User: What chemical problem does this site on the DNA-entry nuclease from Brevibacillus pose for a minibinder?

Target: MMFHPDFHPNQGKPFSDEETAYLCKFYATDTLKSLSLALGRLEKSLEYRIKYLKKKALFDYYRAKWDRQMNA

Starting binder: NNKEISKLIDSLESIPSKKIREKFLKKLREETKKGELDADELEKEFKEEYGDELTPEQLEAIAYLAKRALLFQKFLAKN

In silico complex, binder last:
Amino acid sequence: MMFHPDFHPNQGKPFSDEETAYLCKFYATDTLKSLSLALGRLEKSLEYRIKYLKKKALFDYYRAKWDRQMNA
Amino acid sequence: NNKEISKLIDSLESIPSKKIREKFLKKLREETKKGELDADELEKEFKEEYGDELTPEQLEAIAYLAKRALLFQKFLAKN
């Protein structure tokens, strides 16, 4: 979906740690479209975020952050 | 399984009223930020108010996103 202010109100804003953890946790089970709707950001922005996190070896860190905090 | 979730989420784009979709997403995000989201109540409200305009699959998609938002709300509360 192309940019729409009602669907993508967070587009262009920095990712919070919480959003990043949510994205990494549910990337394997939810579609990019579902994550886009939940986070209010374009699918391509989420895709770039994931690519960046994997390149920096941070994807597993944030996925584990979700599990640790939700299980604490 | 990803095909089933993708198909489910795609049904949201077929909701006849763009207004219903936008109202759902706005309410979902606002309640999540405030820590006030009750996913079952949100689904019930949309079924009662818009049930004649939504298919069972569209209602299921609403419920799915509401449950995800509830998880996000719980995560935010632990931050």
């Amino acid at each position: 979906m192309m940019f729409h202010p009602d669907f993508h109100p967070n587009q262009g804003k920095p990712f919070s740690d919480e959003e990043t953890a949510y994205l990494c946790k549910f990337y394997a089970t939810d579609t990019l479209k579902s994550l886009s709707l939940a986070l209010g950001r374009l699918e391509k922005s989420l895709e770039y975020r994931i690519k960046y996190l994997k390149k920096k070896a941070l994807f597993d860190y944030y996925r584990a952050k979700w599990d640790r905090q939700m299980n604490a | 399984n990803n095909k089933e979730i993708s198909k489910l989420i795609d049904s949201l784009e077929s909701i006849p009223s763009k207004k219903i979709r936008e109202k759902f997403l706005k309410k979902l995000r606002e309640e999540t930020k405030k820590g006030e989201l009750d996913a079952d109540e949100l689904e019930k409200e949309f079924k009662e108010e818009y049930g004649d305009e939504l298919t069972p699959e569209q209602l299921e998609a609403i419920a799915y996103l509401a449950k995800r938002a509830l998880l996000f709300q719980k995560f935010l509360a632990k931050n």

Expert: The site mixes greasy and charged groups across helices and loops. A binder has to cover the target's Phe7, Tyr22, Leu37, Trp66 and Met70 while accommodating its Glu18, Asp30, Lys33 and exposed backbone, and displacing water from polar groups is costly unless they find new partners. All structures and binding effects here are computational predictions, with no experimental measurements behind them.

User: The first round changes the binder's fourth helix with Arg68Val and Phe72Lys. Arg68 lies against the target's Tyr22 and Phe26 and forms a salt bridge with Asp30, while Phe72 touches Glu18, Glu19 and Tyr22. What happens?

Expert: Predicted affinity decreases sharply, and the model cannot place the binder reliably. Losing a salt bridge and an aromatic contact together may be too much, though their shares cannot be separated.

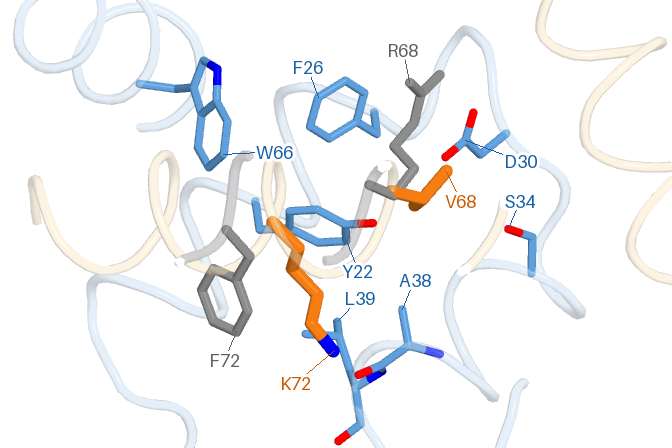
Arg68Val and Phe72Lys are overlaid near the target's Tyr22, Phe26 and Asp30, with old side chains gray, new ones orange and target residues blue. These views use one predicted model apiece and draw its polar contacts as dashes; only those that persist from model to model count as bonds in the text.

User: Back on the starting design, what about Phe75Tyr? That fourth-helix ring sits among the target's Glu18, Ala21, Lys65, Trp66, Gln69 and Met70.

Expert: Predicted affinity increases, making this the best design so far. Tyrosine keeps all those neighbors except Lys65. Its hydroxyl may suit the partly polar surroundings, but no new hydrogen bond appears to explain the gain.

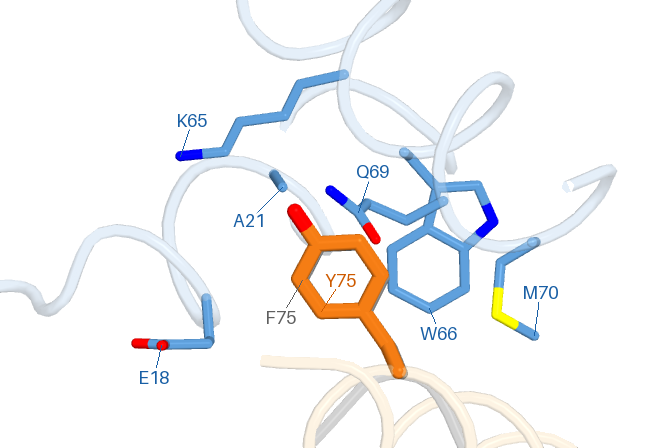
Phe75Tyr is shown with the target's Glu18, Ala21, Lys65, Trp66, Gln69 and Met70.

User: Next, Tyr75Met replaces that ring, together with Lys18His in the second helix, where the lysine touches the target's His4.

Expert: By the model, this variant is much less likely to bind, and it has no dependable pose. Flexible methionine may fill the space less well than a flat ring, but the histidine could also be responsible.

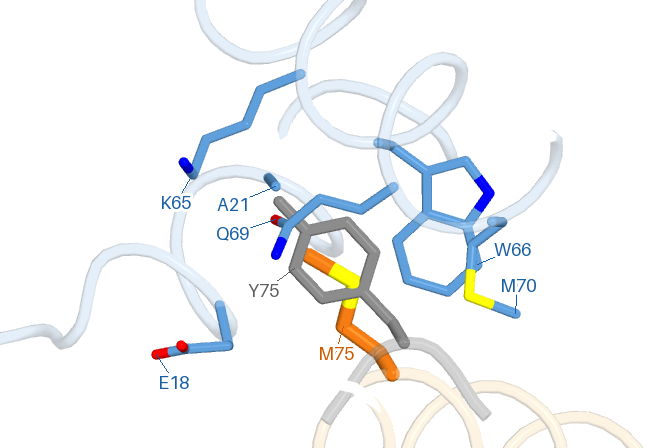
Tyr75Met is shown with the target's Glu18, Trp66, Gln69 and Met70.

User: The binder's Leu25, in the second helix, rests on the target's Phe7 and Leu37. How does Leu25Tyr fare?

Expert: It decreases predicted affinity. Tyrosine touches the same two residues without adding a hydrogen bond, and the binder's Glu13 and Lys74 lose their packing against the target. In this setting, the larger ring may shift the fit for little return.

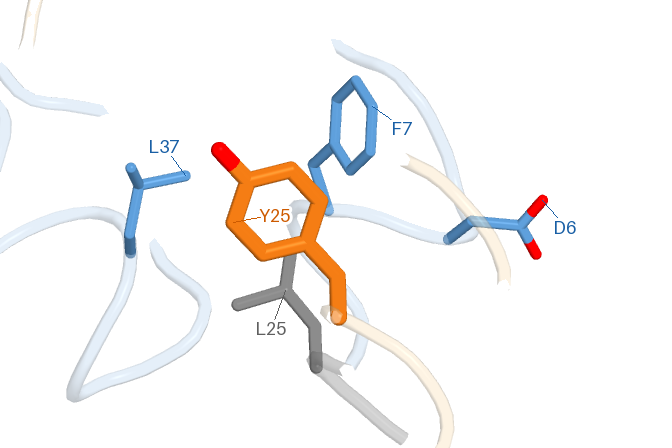
Leu25Tyr is shown with the target's Asp6, Phe7 and Leu37.

User: Further along that helix, Arg29 hydrogen-bonds to the target's backbone at Asp6, Phe7 and Leu37, and touches Pro9. What does Arg29Lys do?

Expert: A large decrease in predicted affinity follows, with no convincing placement of the binder. Charge alone seems insufficient: arginine's broad guanidinium group can bridge several backbone carbonyls in a way that lysine's compact tip probably cannot.

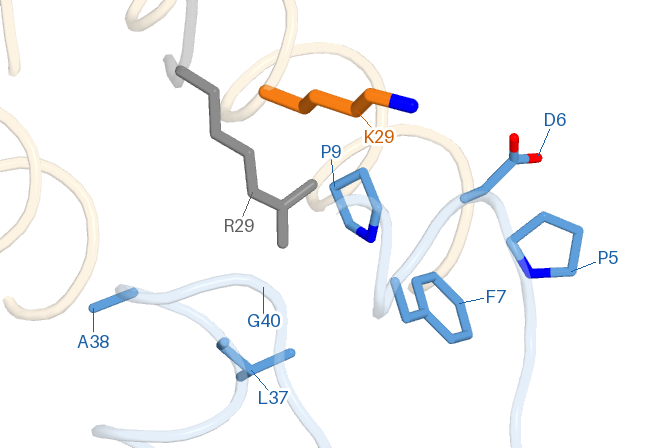
Arg29Lys is shown with the target's Asp6, Phe7, Pro9 and Leu37.

User: And Leu25Asp, again replacing the leucine that covers the target's Phe7 and Leu37?

Expert: The model rates it less likely to bind. Aspartate touches the target's Phe3 and Phe7 but leaves Leu37, and the binder's Ile9 and Glu13 lose contacts. A short, charged side chain is probably a poor cover for this greasy patch.

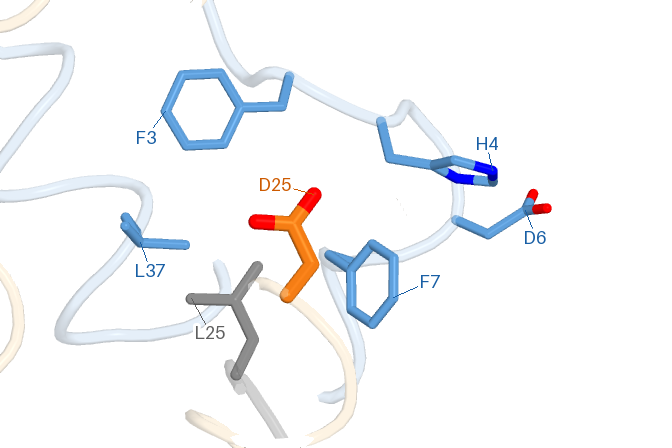
Leu25Asp is shown with the target's Phe3, Phe7 and Leu37.

User: This round combines Glu13Phe and Arg21Phe. Glu13, in the first helix, forms a salt bridge with the target's Lys33, and Arg21, in the second, only grazes Phe7.

Expert: Predicted affinity increases greatly, and both changes join Tyr75 in the best design so far. Phe13 contacts the target's Met1, Lys33 and Leu37, while Phe21 lies against Phe7 and Leu37. Burying more nonpolar surface plausibly outweighs the lost salt bridge, although neither ring can be credited alone.

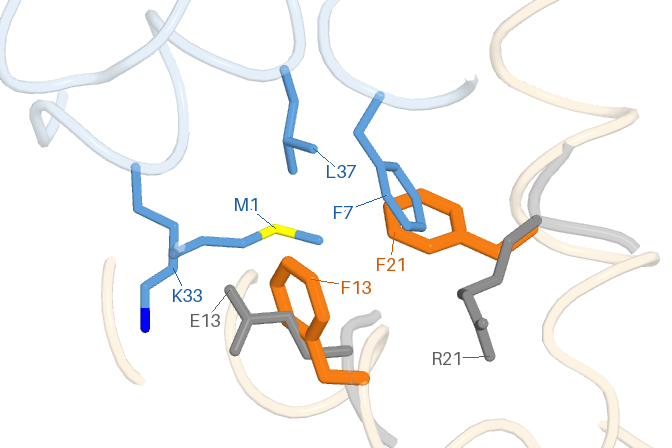
Glu13Phe and Arg21Phe are shown with the target's Met1, Phe7, Lys33 and Leu37.

User: What about Tyr64Glu with Tyr75Leu, both in the fourth helix? Tyr64 hydrogen-bonds to the target's Asp30, and Tyr75 nestles by Trp66 and Met70.

Expert: The pair is far less likely to bind, by the model, which finds no trustworthy pose. Glutamate could repel Asp30, and leucine lacks the ring's broad face. Either or both may matter.

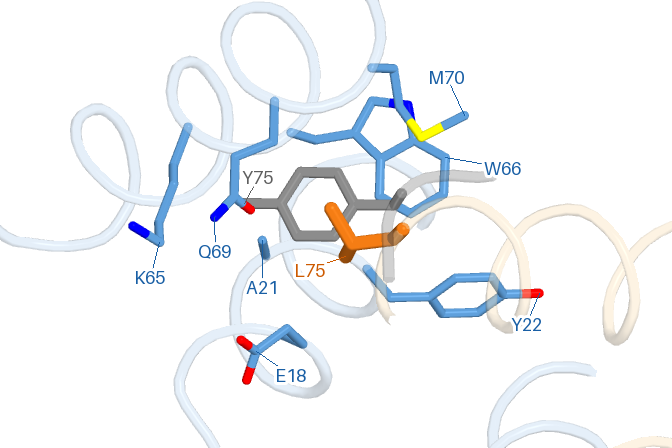
Tyr75Leu is shown with the target's Glu18, Trp66, Gln69 and Met70.

User: Then comes Leu25Lys with Lys78Leu. Leu25 covers the target's Phe7 and Leu37, and Lys78, late in the fourth helix, hydrogen-bonds to the backbone of Gln69.

Expert: Together they decrease predicted affinity steeply. Lys25 retains only Phe7, and Leu78 trades the hydrogen bond for contact with Met70. A charge on the greasy patch may again be costly, but this round does not isolate it.

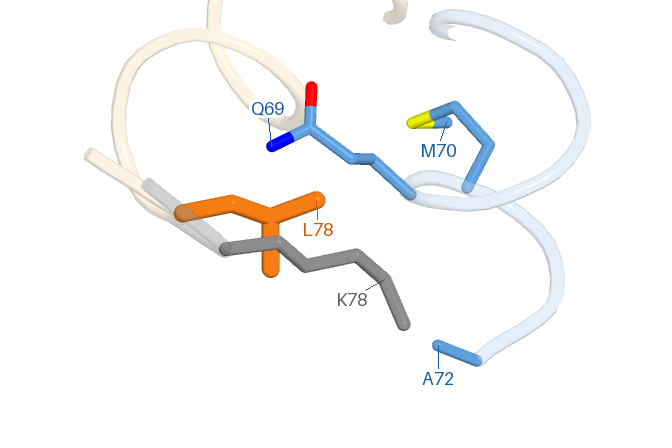
Lys78Leu is shown with the target's Gln69, Met70 and Ala72.

User: In the first helix, Ile9 leans on the target's Lys33 and Ser34. Does Ile9Glu make a difference?

Expert: Predicted affinity is essentially unchanged, so isoleucine stays. Glutamate pairs with the target's Lys33 and hydrogen-bonds to the Met1 backbone, but it also approaches the negatively charged Glu43, and the binder's Asp10 loses its own salt bridge to Lys33. These effects may cancel.

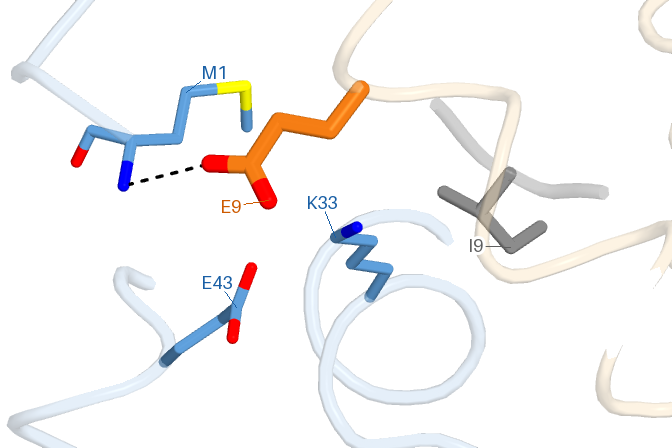
Ile9Glu is overlaid near the target's Met1, Lys33 and Glu43.

User: How about Arg29Tyr with Phe72His? Arg29 holds the target's backbone at Asp6, Phe7 and Leu37, and Phe72 meets Glu18, Glu19 and Tyr22.

Expert: The decrease in predicted affinity is large. Tyr29 still touches Pro9, but of those backbone bonds it keeps only the one to Leu37. His72 hydrogen-bonds to Glu18 and loses Glu19. Weaker backbone anchoring is a plausible cause, though the smaller, more polar ring at 72 may contribute.

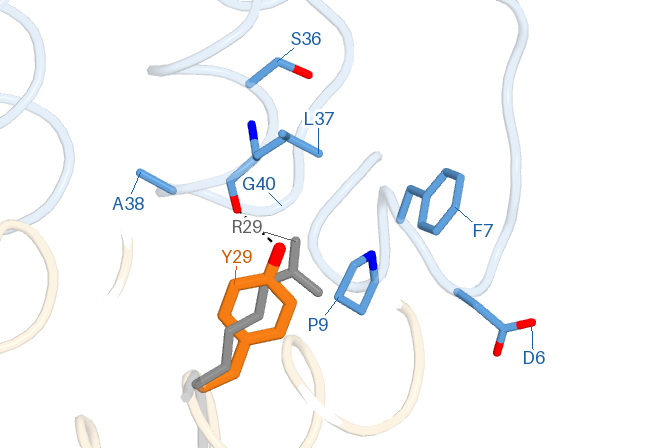
Arg29Tyr is shown with the target's Asp6, Phe7, Pro9 and Leu37.

User: Suppose those two residues, with the same contacts, are changed by Arg29Ser and Phe72Arg instead.

Expert: That version is less likely to bind than the best design so far, according to the model. Ser29 makes no lasting contact. Arg72 still touches the target's Tyr22, forms a salt bridge with Glu18 and hydrogen-bonds to the Ala38 backbone. These bonds may partly offset the loss at 29, but neither change is tested alone.

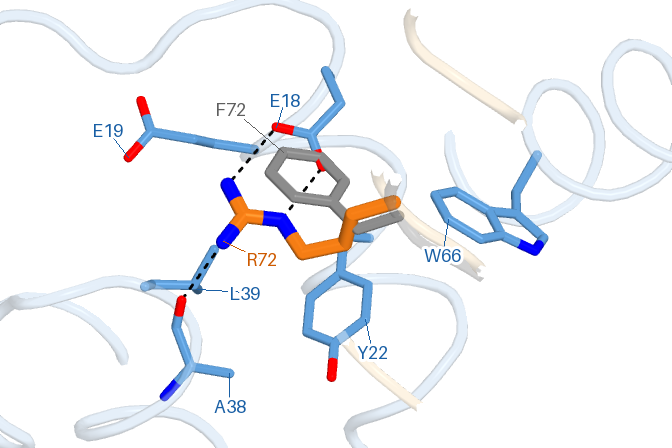
Phe72Arg is shown with the target's Glu18, Tyr22 and Ala38.

User: The binder's Arg68 still lies on the target's Tyr22 and Phe26 and pairs with Asp30. What follows from Arg68Trp?

Expert: Predicted affinity decreases heavily, and the binder's position becomes uncertain. Tryptophan offers an aromatic face but no positive charge, so the site probably needs a side chain that can both lie against the rings and pair with Asp30.

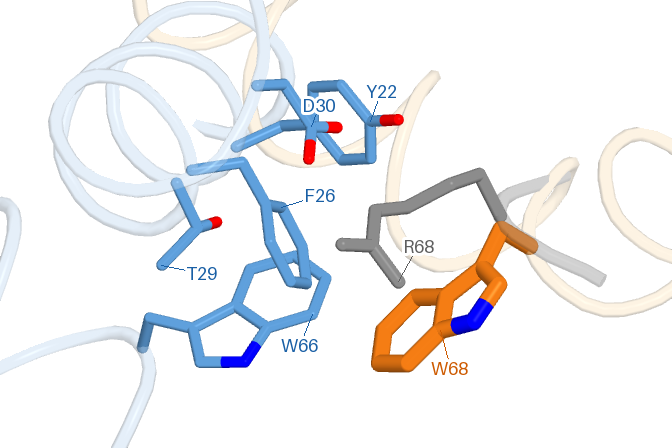
Arg68Trp is overlaid near the target's Tyr22, Phe26 and Asp30.

User: What about Leu25Gln, a neutral polar replacement for the leucine on the target's Phe7 and Leu37?

Expert: The model makes this one much less likely to bind. Glutamine touches Phe7 and hydrogen-bonds to the Leu37 backbone, but no longer packs against Leu37. One hydrogen bond apparently cannot repay the lost nonpolar contact.

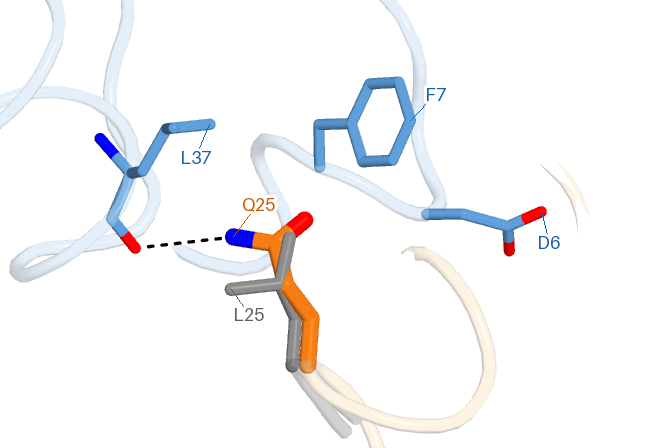
Leu25Gln is shown with the target's Asp6, Phe7 and Leu37.

User: Leu65, in the fourth helix, also touches the target's Leu37. How does Leu65Phe do?

Expert: Predicted affinity decreases. The ring reaches the target's Ser34 and Ala38 as well as Leu37, but the binder's Tyr64 gives up packing on Asp30 and engages Ser34. The added bulk may push that neighbor out of a better position.

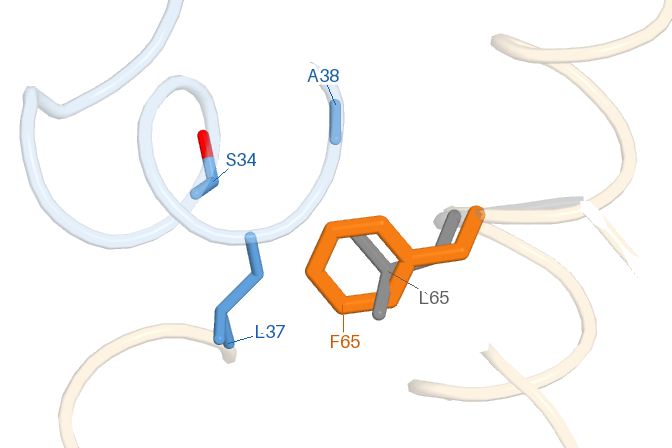
Leu65Phe is shown with the target's Ser34, Leu37 and Ala38.

User: Leu25Tyr comes up again, now with Phe13 and Phe21 in the binder. The leucine still contacts the target's Phe7 and Leu37.

Expert: This time predicted affinity increases, and Tyr25 is carried into the best design so far. It touches the target's Asp6, Phe7 and Leu37 and hydrogen-bonds to the backbone of the latter two, while the binder's Phe13 moves from Lys33 and Leu37 to Phe7. The two phenylalanines may help seat the tyrosine where it can both pack and bond. A change's value can depend on its neighbors.

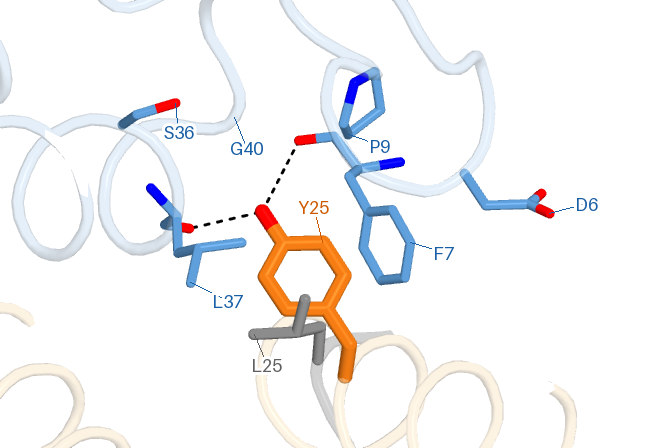
Leu25Tyr is shown with the target's Asp6, Phe7, Pro9 and Leu37.

User: What does Lys67Thr do? That fourth-helix lysine has no persistent contact with the target.

Expert: Predicted affinity stays about level, and lysine is kept. Threonine makes no persistent contact either, which suggests the position contributes little to the interface.

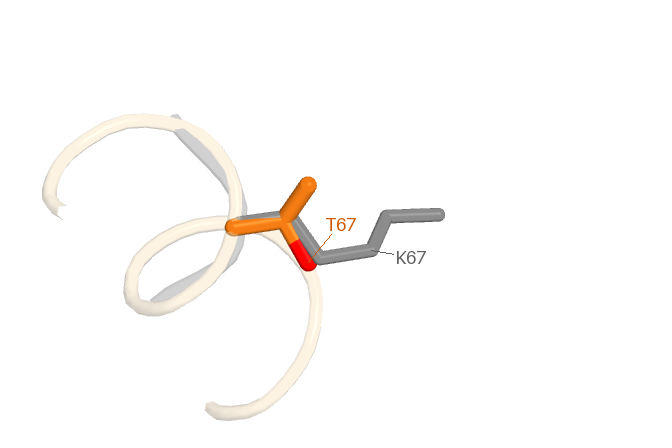
Lys67Thr is shown with no target residue near enough to draw.

User: And Tyr25Phe with Lys74His? Tyr25 packs and bonds at the target's Phe7 and Leu37, while Lys74, in the fourth helix, just brushes Met70.

Expert: By the model, binding becomes far less likely. Phe25 still touches Phe7 and Leu37 but loses both backbone bonds and the Asp6 contact, and His74 settles against Met70. The missing hydroxyl is a plausible cause, though the histidine's effect cannot be separated.

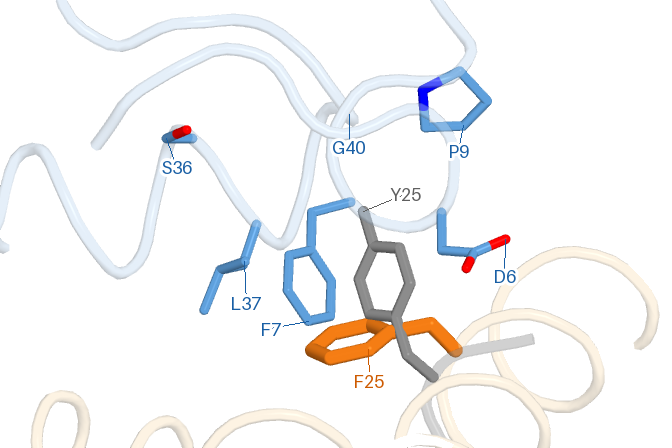
Tyr25Phe is shown with the target's Asp6, Phe7, Pro9 and Leu37.

User: Which design is best overall?

Expert: The one carrying Glu13Phe, Arg21Phe, Leu25Tyr and Phe75Tyr. Its predicted affinity is far higher than the starting design's, and its interface is modelled with confidence.

Final binder: NNKEISKLIDSLFSIPSKKIFEKFYKKLREETKKGELDADELEKEFKEEYGDELTPEQLEAIAYLAKRALLFQKYLAKN

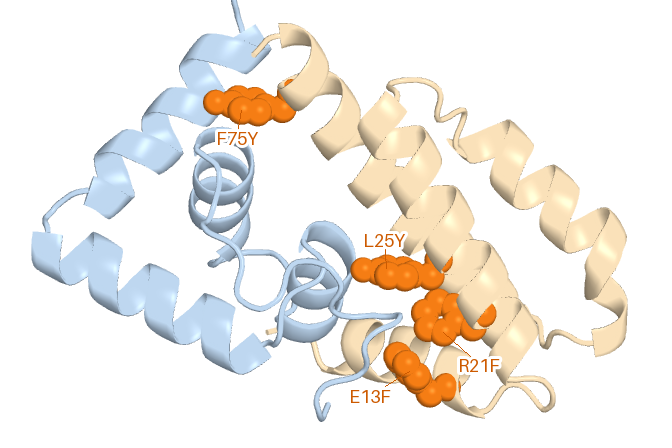
The whole final complex shows the target in pale blue, the binder in pale orange and the side chains that differ from the start as orange spheres.

User: So what does this target want from a binder?

Expert: The predictions favor aromatic cover around the target's Phe7 and Leu37, supplied by the binder's Phe13 and Phe21 together. With those present, they favor tyrosine at binder position 25, where it packs and bonds to backbone. They also favor arginine at 29, which in the final design touches the target's Pro9 and bonds to the Ala38 backbone.

Along the fourth helix, they favor Arg68 spanning the target's Tyr22, Phe26 and Asp30, Tyr75 beside Trp66 and Met70, and leucine over phenylalanine at 65. The binder's Tyr64 and Phe72 look worth keeping, though they are only ever replaced alongside other changes. Positions 9 and 67 each tolerate the one substitution tried.

The predictions argue against charged or nonaromatic polar side chains at binder position 25, against replacing the arginines at 29 and 68, and against giving up the ring at 75, although that last evidence comes only from paired changes.